The target was a putative acyltransferase domain protein from Gammaproteobacteria.

Target sequence: MLTVKRLTDKDVVEIDNINHLYDTAFPEYEKRSYQGRQSILCHDDYYLYYFSDNGVYVGFVGSWKIDDFFYVEHLAVSPELRGQGYGQKVLKLFSEQVKNIILEIDPVIDEVSQKRLRFYQHCGFKQNEYKHTHPCYHPEYAPHHLEILSFPEQINHQAYLQFNEKLNNIVMHPDLL

The starting design was a 63-residue helical minibinder: MTMTKRERLKERVRRLAEESPELRAVEREILAGIDRMTDEQLERALKAAQSDSFLMDMMPRRR

The two are predicted to dock like this:
């Protein structure tokens, strides 16, 4: 049975498991520094979710409470459990925990990115047509264009503007990178 | 000659990696993971490969 636990800085073993997965799962331009990762664990709006299936580590969701939404910053599944449908199971369980979700995907430009979009649409996510740029984690990288997906419904323009303001000023605050 | 379940799954990954720099960058990791799968895991992965979830199930990250 798949279960989820919100971690605090006291959950040292689970955080260590997440750190190992984090280090290999994401490209450098999508990663916080080690210090940044430690800093956000203490942030009231940061929600780090640890997923297990019958006590076996599955993966994690690193997220932020922003207004009525949870923004998914990072989601990854353990390498040993890839190809087993856990990505969809994790998203389903997460959506039962938090109700409203915003996340970003790479622009839809090729077969792989189209399959990614369809995966999220099958999970109940809706595509939004905002010209969205994610700020850089490190000064040597440029901001990059991403597509906004939301669950269970599209978000209106006012909600997007408020999300984008808080993405830039809270989630991506220089002291937390 | 009939390809094994493992050979079919690996070929699927290789074909997608030809069209995706992102998938190509992690191709070796994915193929090594397939080499470690049990028969039951291969069957589940091949069933997922018939759907759009296959790529997301095999990738390290979901963005």

The site combined nonpolar target residues such as F26, L75, V112 and F119 with charged ones such as E30, R82, D106 and R116. All structures and outcomes here came from computation, and none was measured. Each round made replacements in the binder's parent sequence, the best design up to that point.

## Round 1: L16A+L55I

Binder L16, in helix 1, rested on target E111, and L55, in helix 4, on target V112. Relative to the parent sequence, L16A+L55I seemed to leave predicted complex formation about the same, so the parent stayed. I55 still met V112, while A16 had no steady partner, suggesting that the leucine's contact was dispensable.

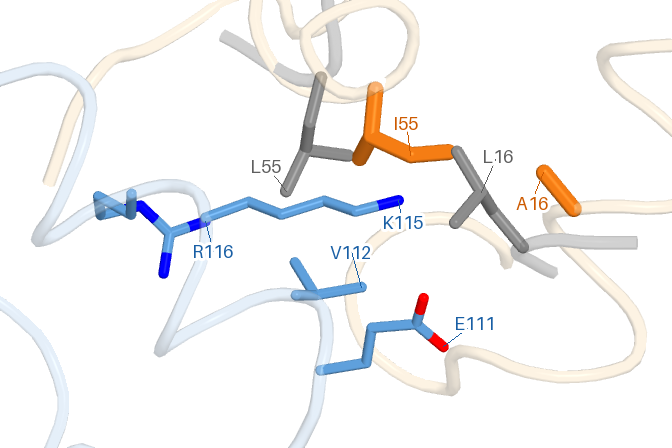
L16A and L55I near target E111 and V112, with old side chains gray, new ones orange and target residues blue. Throughout, dashed lines are the polar contacts of just the one model drawn; only those that persist from model to model count as bonds in the text.

## Round 2: S53N

Binder S53, in helix 4, lay against target F119. Per the model, S53N probably impaired recognition of the target, and it was dropped. No reliable placement emerged, though a larger polar amide may have fitted poorly beside that ring.

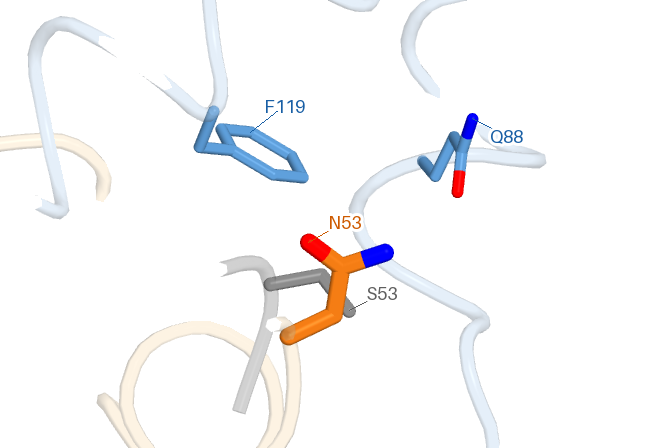
S53N with target Q88 and F119.

## Round 3: D52N+R62K

Binder loop residue D52 formed salt bridges with target K115 and R118. In the tail, R62 touched target L75 and made a backbone hydrogen bond to Y120. The model suggested that D52N+R62K left affinity lower than before, and the pair was discarded. The complex was too uncertain to interpret, although neutralizing D52 would remove its charge pairing.

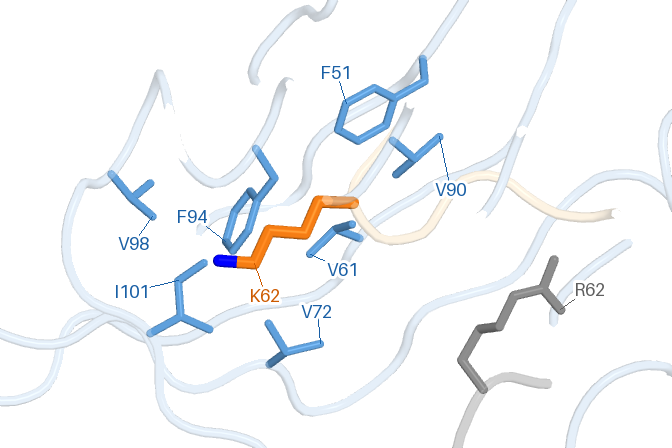
R62K, with the variant laid onto the parent's pose, beside target V72, V90 and F94.

## Round 4: R62Y

This round changed only R62, the binder's contact with target L75 and Y120. The R62Y mutant was predicted to bind more avidly and became the parent sequence. Y62 kept the bond to Y120, added a backbone-to-backbone hydrogen bond with L75, and nestled among target L75, V77, G87 and F119. An aromatic ring probably suited this largely nonpolar pocket better than a flexible, charged chain.

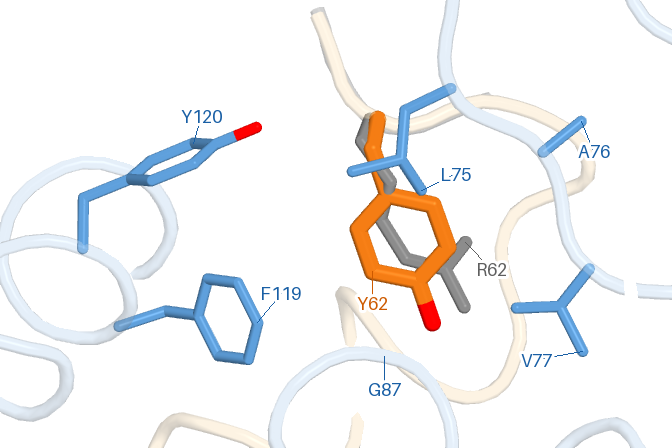
R62Y among target L75, V77, G87 and F119.

## Round 5: R36F+R61H

Binder R36, in helix 2, paired with target E80. Tail residue R61 touched target F26 and P27 and formed salt bridges with E30 and D106. My guess from the prediction was that R36F+R61H weakened binding, so it was set aside. The model found no convincing arrangement, leaving the cost of each lost charge unknown.

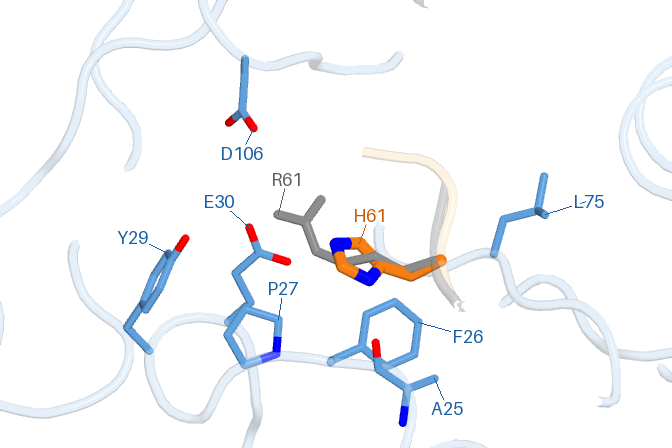
R61H near target F26, P27, E30 and D106.

## Round 6: R44K+L55P

Binder R44, in helix 3, hydrogen-bonded to target Q84, while L55 leaned on target V112. Swapping in R44K+L55P was expected to give a stronger binder, and both were carried forward. K44 touched Q84 without the hydrogen bond, and P55 met target K115. Elsewhere, binder E29, R36 and M37 gained contacts with target T24, P79 and E80, respectively. A slight reseating may have helped, but neither replacement could be credited alone.

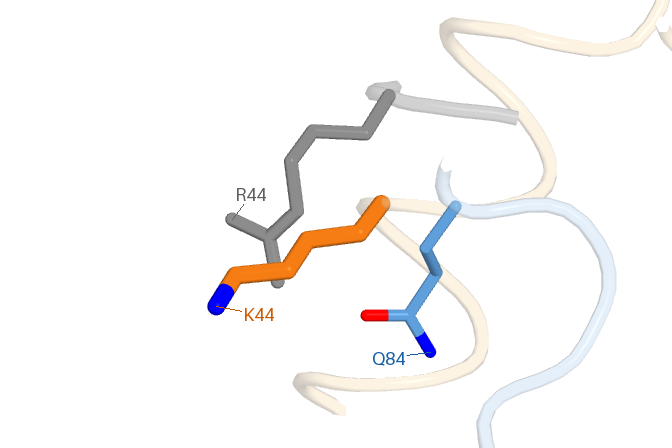
R44K beside target Q84.

## Round 7: S20T+R61P

Binder loop residue S20 grazed target V112, and R61 touched target F26 while pairing with E30 and D106. Relative to the parent sequence, S20T+R61P seemed to strongly disfavor complex formation in the model and was rejected. The binder shifted, P61 moved against target L75 and F119, and T20 had no stable contact. Proline may have redirected the tail, though it was not tested alone.

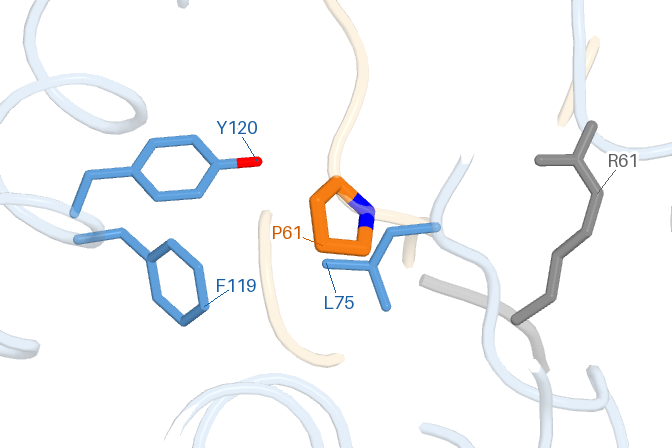
R61P, with the parent laid onto the new pose, near target L75, F119 and Y120.

## Round 8: F54D+R61Y

Binder F54, in helix 4, covered target G83, and R61 lay by target F26, E30 and D106. Per the model, F54D+R61Y probably impaired recognition severely, so the parent stood. D54 only brushed target K115, and Y61 skimmed F26, L75 and R116. Both positions had traded firm contacts for marginal ones, and either could have been responsible.

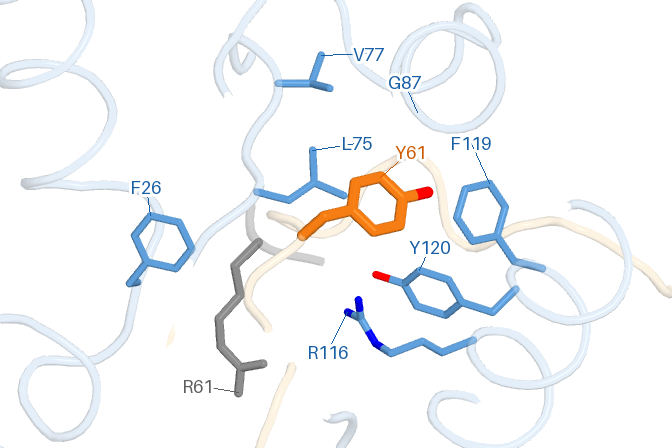
R61Y near target F26, L75 and R116.

## Round 9: E29W

Binder E29, in helix 2, had a hydrogen bond to target T24 and a salt bridge with R82. The model suggested that E29W left affinity far lower than before, and it was not kept. W29 rested on T24 but made neither polar interaction. Bulk apparently could not substitute for a carboxylate near the positive R82.

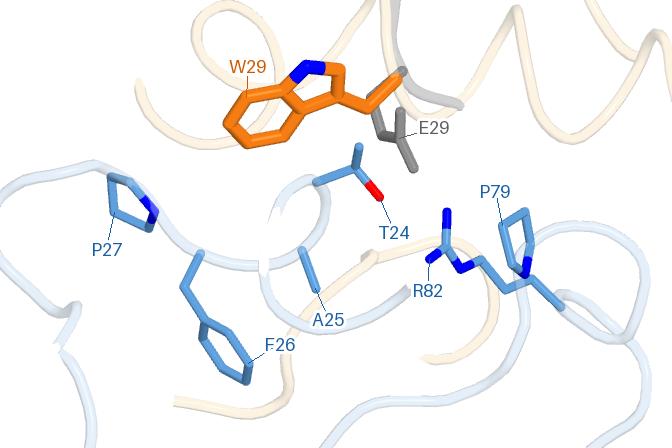
E29W beside target T24, P79 and R82.

## Round 10: S20A

Binder S20 made only glancing contact with target V112. The S20A mutant was predicted to bind far less avidly and was dropped. A20 sat more firmly on V112, while binder E29 lost its bond to target T24 and binder D52 its salt bridge with target R118. The local contacts did not explain so large an effect; serine may have helped shape its loop.

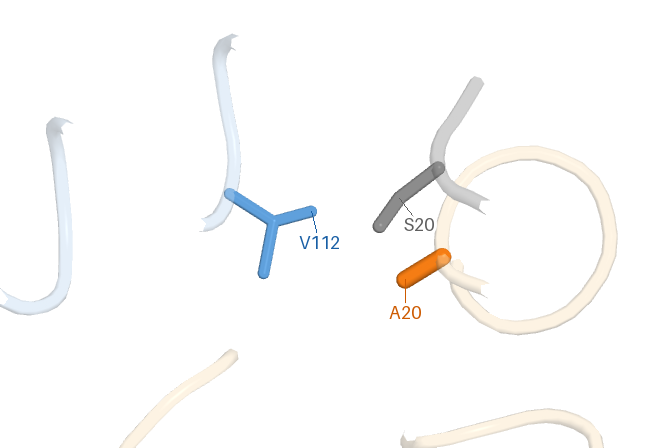
S20A next to target V112.

## Round 11: Y62K

Binder Y62 occupied the pocket of target L75, V77, G87 and F119. My guess from the model was that Y62K greatly weakened binding, so tyrosine remained. The binder moved, and K62 instead reached target E30, Y71, E73 and E104. Its new salt bridge with E104 apparently could not repay leaving the nonpolar pocket.

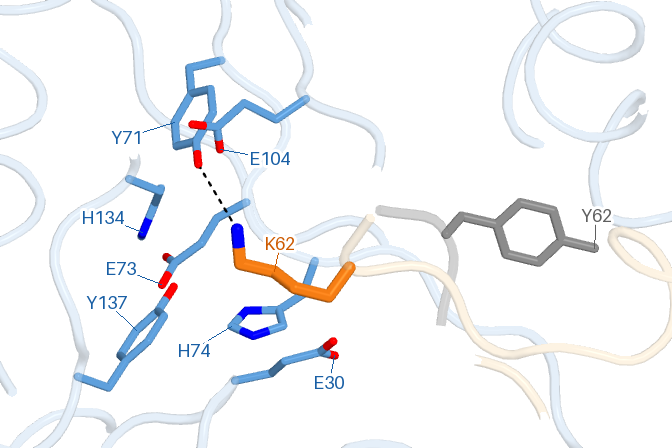
Y62K, with the parent laid onto the new pose, near target E30, Y71, E73 and E104.

## Round 12: Q41S+P55V

Binder Q41, in helix 3, lay along target E80 and L81, and P55 touched target K115. Swapping in Q41S+P55V was expected to give a weaker binder, and the parent was retained. S41 hydrogen-bonded to target Q84, and V55 touched V112 and K115. The shorter serine gave up E80 and L81, a possible cost that could not be separated from losing proline.

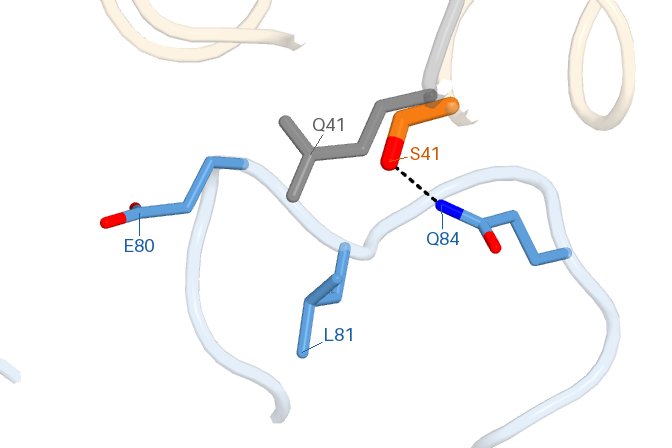
Q41S near target E80, L81 and Q84.

## Round 13: E22Y+R61Q

Binder E22, in helix 2, paired with target R116 but sat near the like-charged D106, a partner of binder R61 along with target E30. Relative to the parent sequence, E22Y+R61Q seemed to sharply disfavor predicted complex formation and was discarded. Y22 contacted D106 and hydrogen-bonded to E30, while Q61 kept only target F26. Relieving the repulsion perhaps could not offset losing salt bridges at both positions.

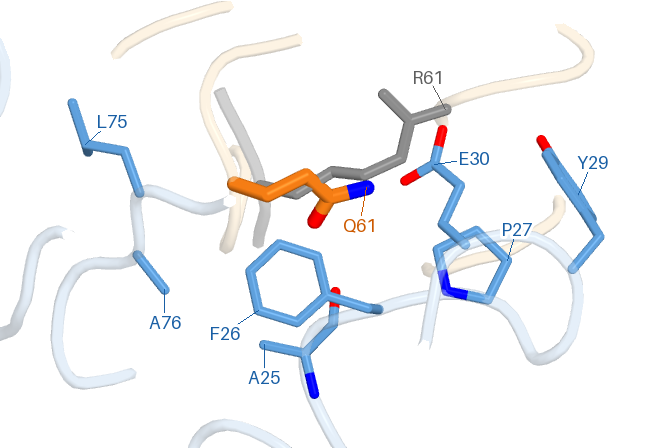
R61Q beside target F26, P27 and E30.

## Round 14: E29N+G33N

Binder E29 engaged target T24 and R82, and G33, a helical turn away, lightly touched target P79 and E80. Per the model, E29N+G33N probably damaged recognition badly, and it went no further. No dependable complex was obtained. Lost charge at 29 or crowding at 33 could have contributed.

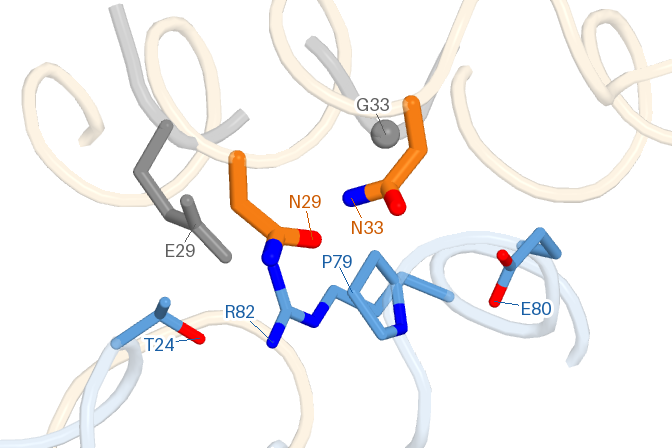
E29N and G33N, with the variant laid onto the parent's pose, near target T24, P79, E80 and R82.

## Round 15: L23H+E29V

Binder L23, in helix 2, skirted target V112, while E29 held target T24 and R82. The model suggested that L23H+E29V left affinity much lower, so the parent stayed. H23 remained marginal, and V29 scarcely reached either partner. This again pointed to a need for glutamate, although L23H may have shared the blame.

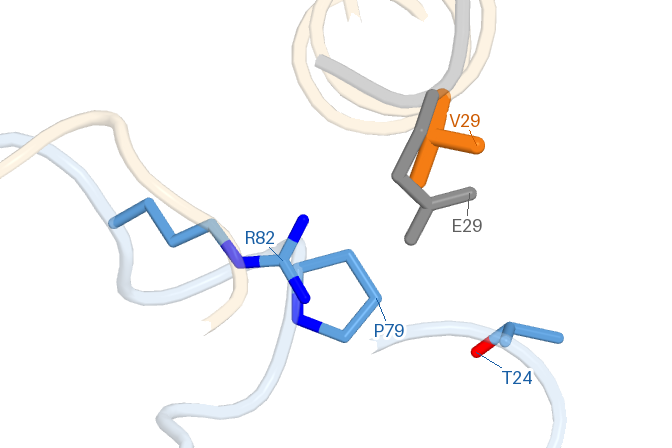
E29V near target T24, P79 and R82.

## Round 16: D52A+R61K

Binder D52 touched target K115 and paired with R118, while R61 paired with target E30 and D106. The D52A+R61K mutant was predicted to bind far less avidly and was rejected. Its placement was too uncertain to read. Keeping a positive charge at 61 was not enough, at least with D52 removed.

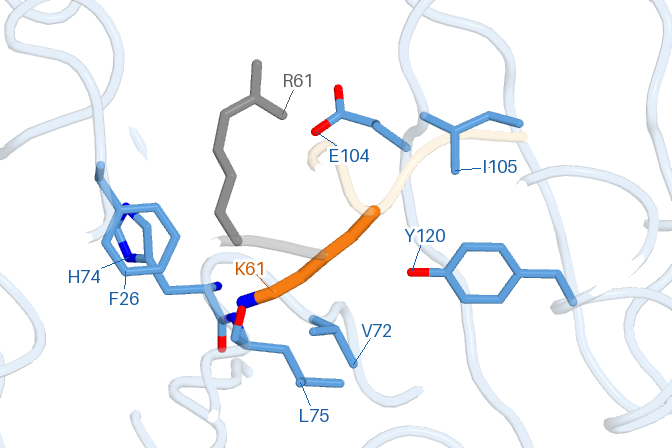
R61K, with the variant laid onto the parent's pose, near target F26, L75 and E104.

## Round 17: A48G+R61F

Binder A48, in helix 3, just reached target G83, and R61 lay by target F26, E30 and D106. My guess from the prediction was that A48G+R61F strengthened binding, and both were kept. G48 still grazed G83, while F61 gave up the salt bridges and settled against target F26 and P27. Nonpolar packing may have compensated, but tyrosine had fared poorly here alongside F54D, so neither aromaticity nor R61F alone could take the credit.

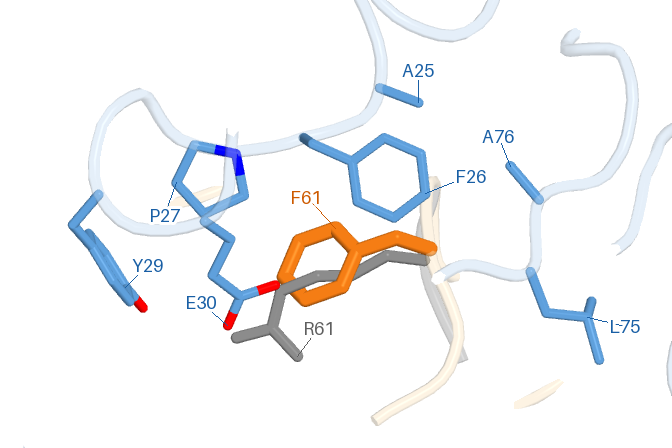
R61F beside target F26 and P27.

## What the target wanted

The best design carried R44K+A48G+L55P+R61F+R62Y and was predicted to bind far better than the start, with a confidently modelled interface.

Final sequence: MTMTKRERLKERVRRLAEESPELRAVEREILAGIDRMTDEQLEKALKGAQSDSFPMDMMPFYR

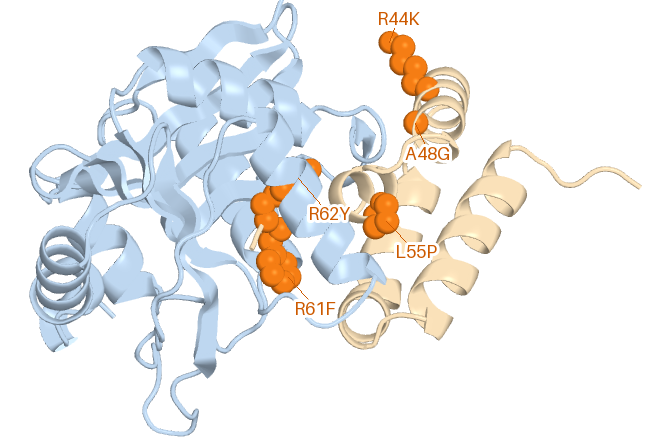
The final complex, with the target pale blue, the binder pale orange and side chains differing from the start as orange spheres.

The predictions favored an interface centered on the binder's helix 4 and tail. The clearest preference was for tyrosine at 62, among target L75, V77, G87 and F119. Beside it, F61 covered target F26 and P27, though its support came only from a paired replacement, as did that for K44, G48 and P55. Binder M56 lay against target F119 and Y120, D57 bonded to the backbone of target G83, and R63 paired with target E30; none of these was varied.

Around that core, binder E22 and R36 supplied charges opposite to target R116 and E80. The predictions also favored keeping serine at binder positions 20 and 53 and glutamate at 29, although the final model showed E29 only resting on target T24. They argued against lysine at 62 and, less conclusively, against neutralizing D52 or making F54 acidic.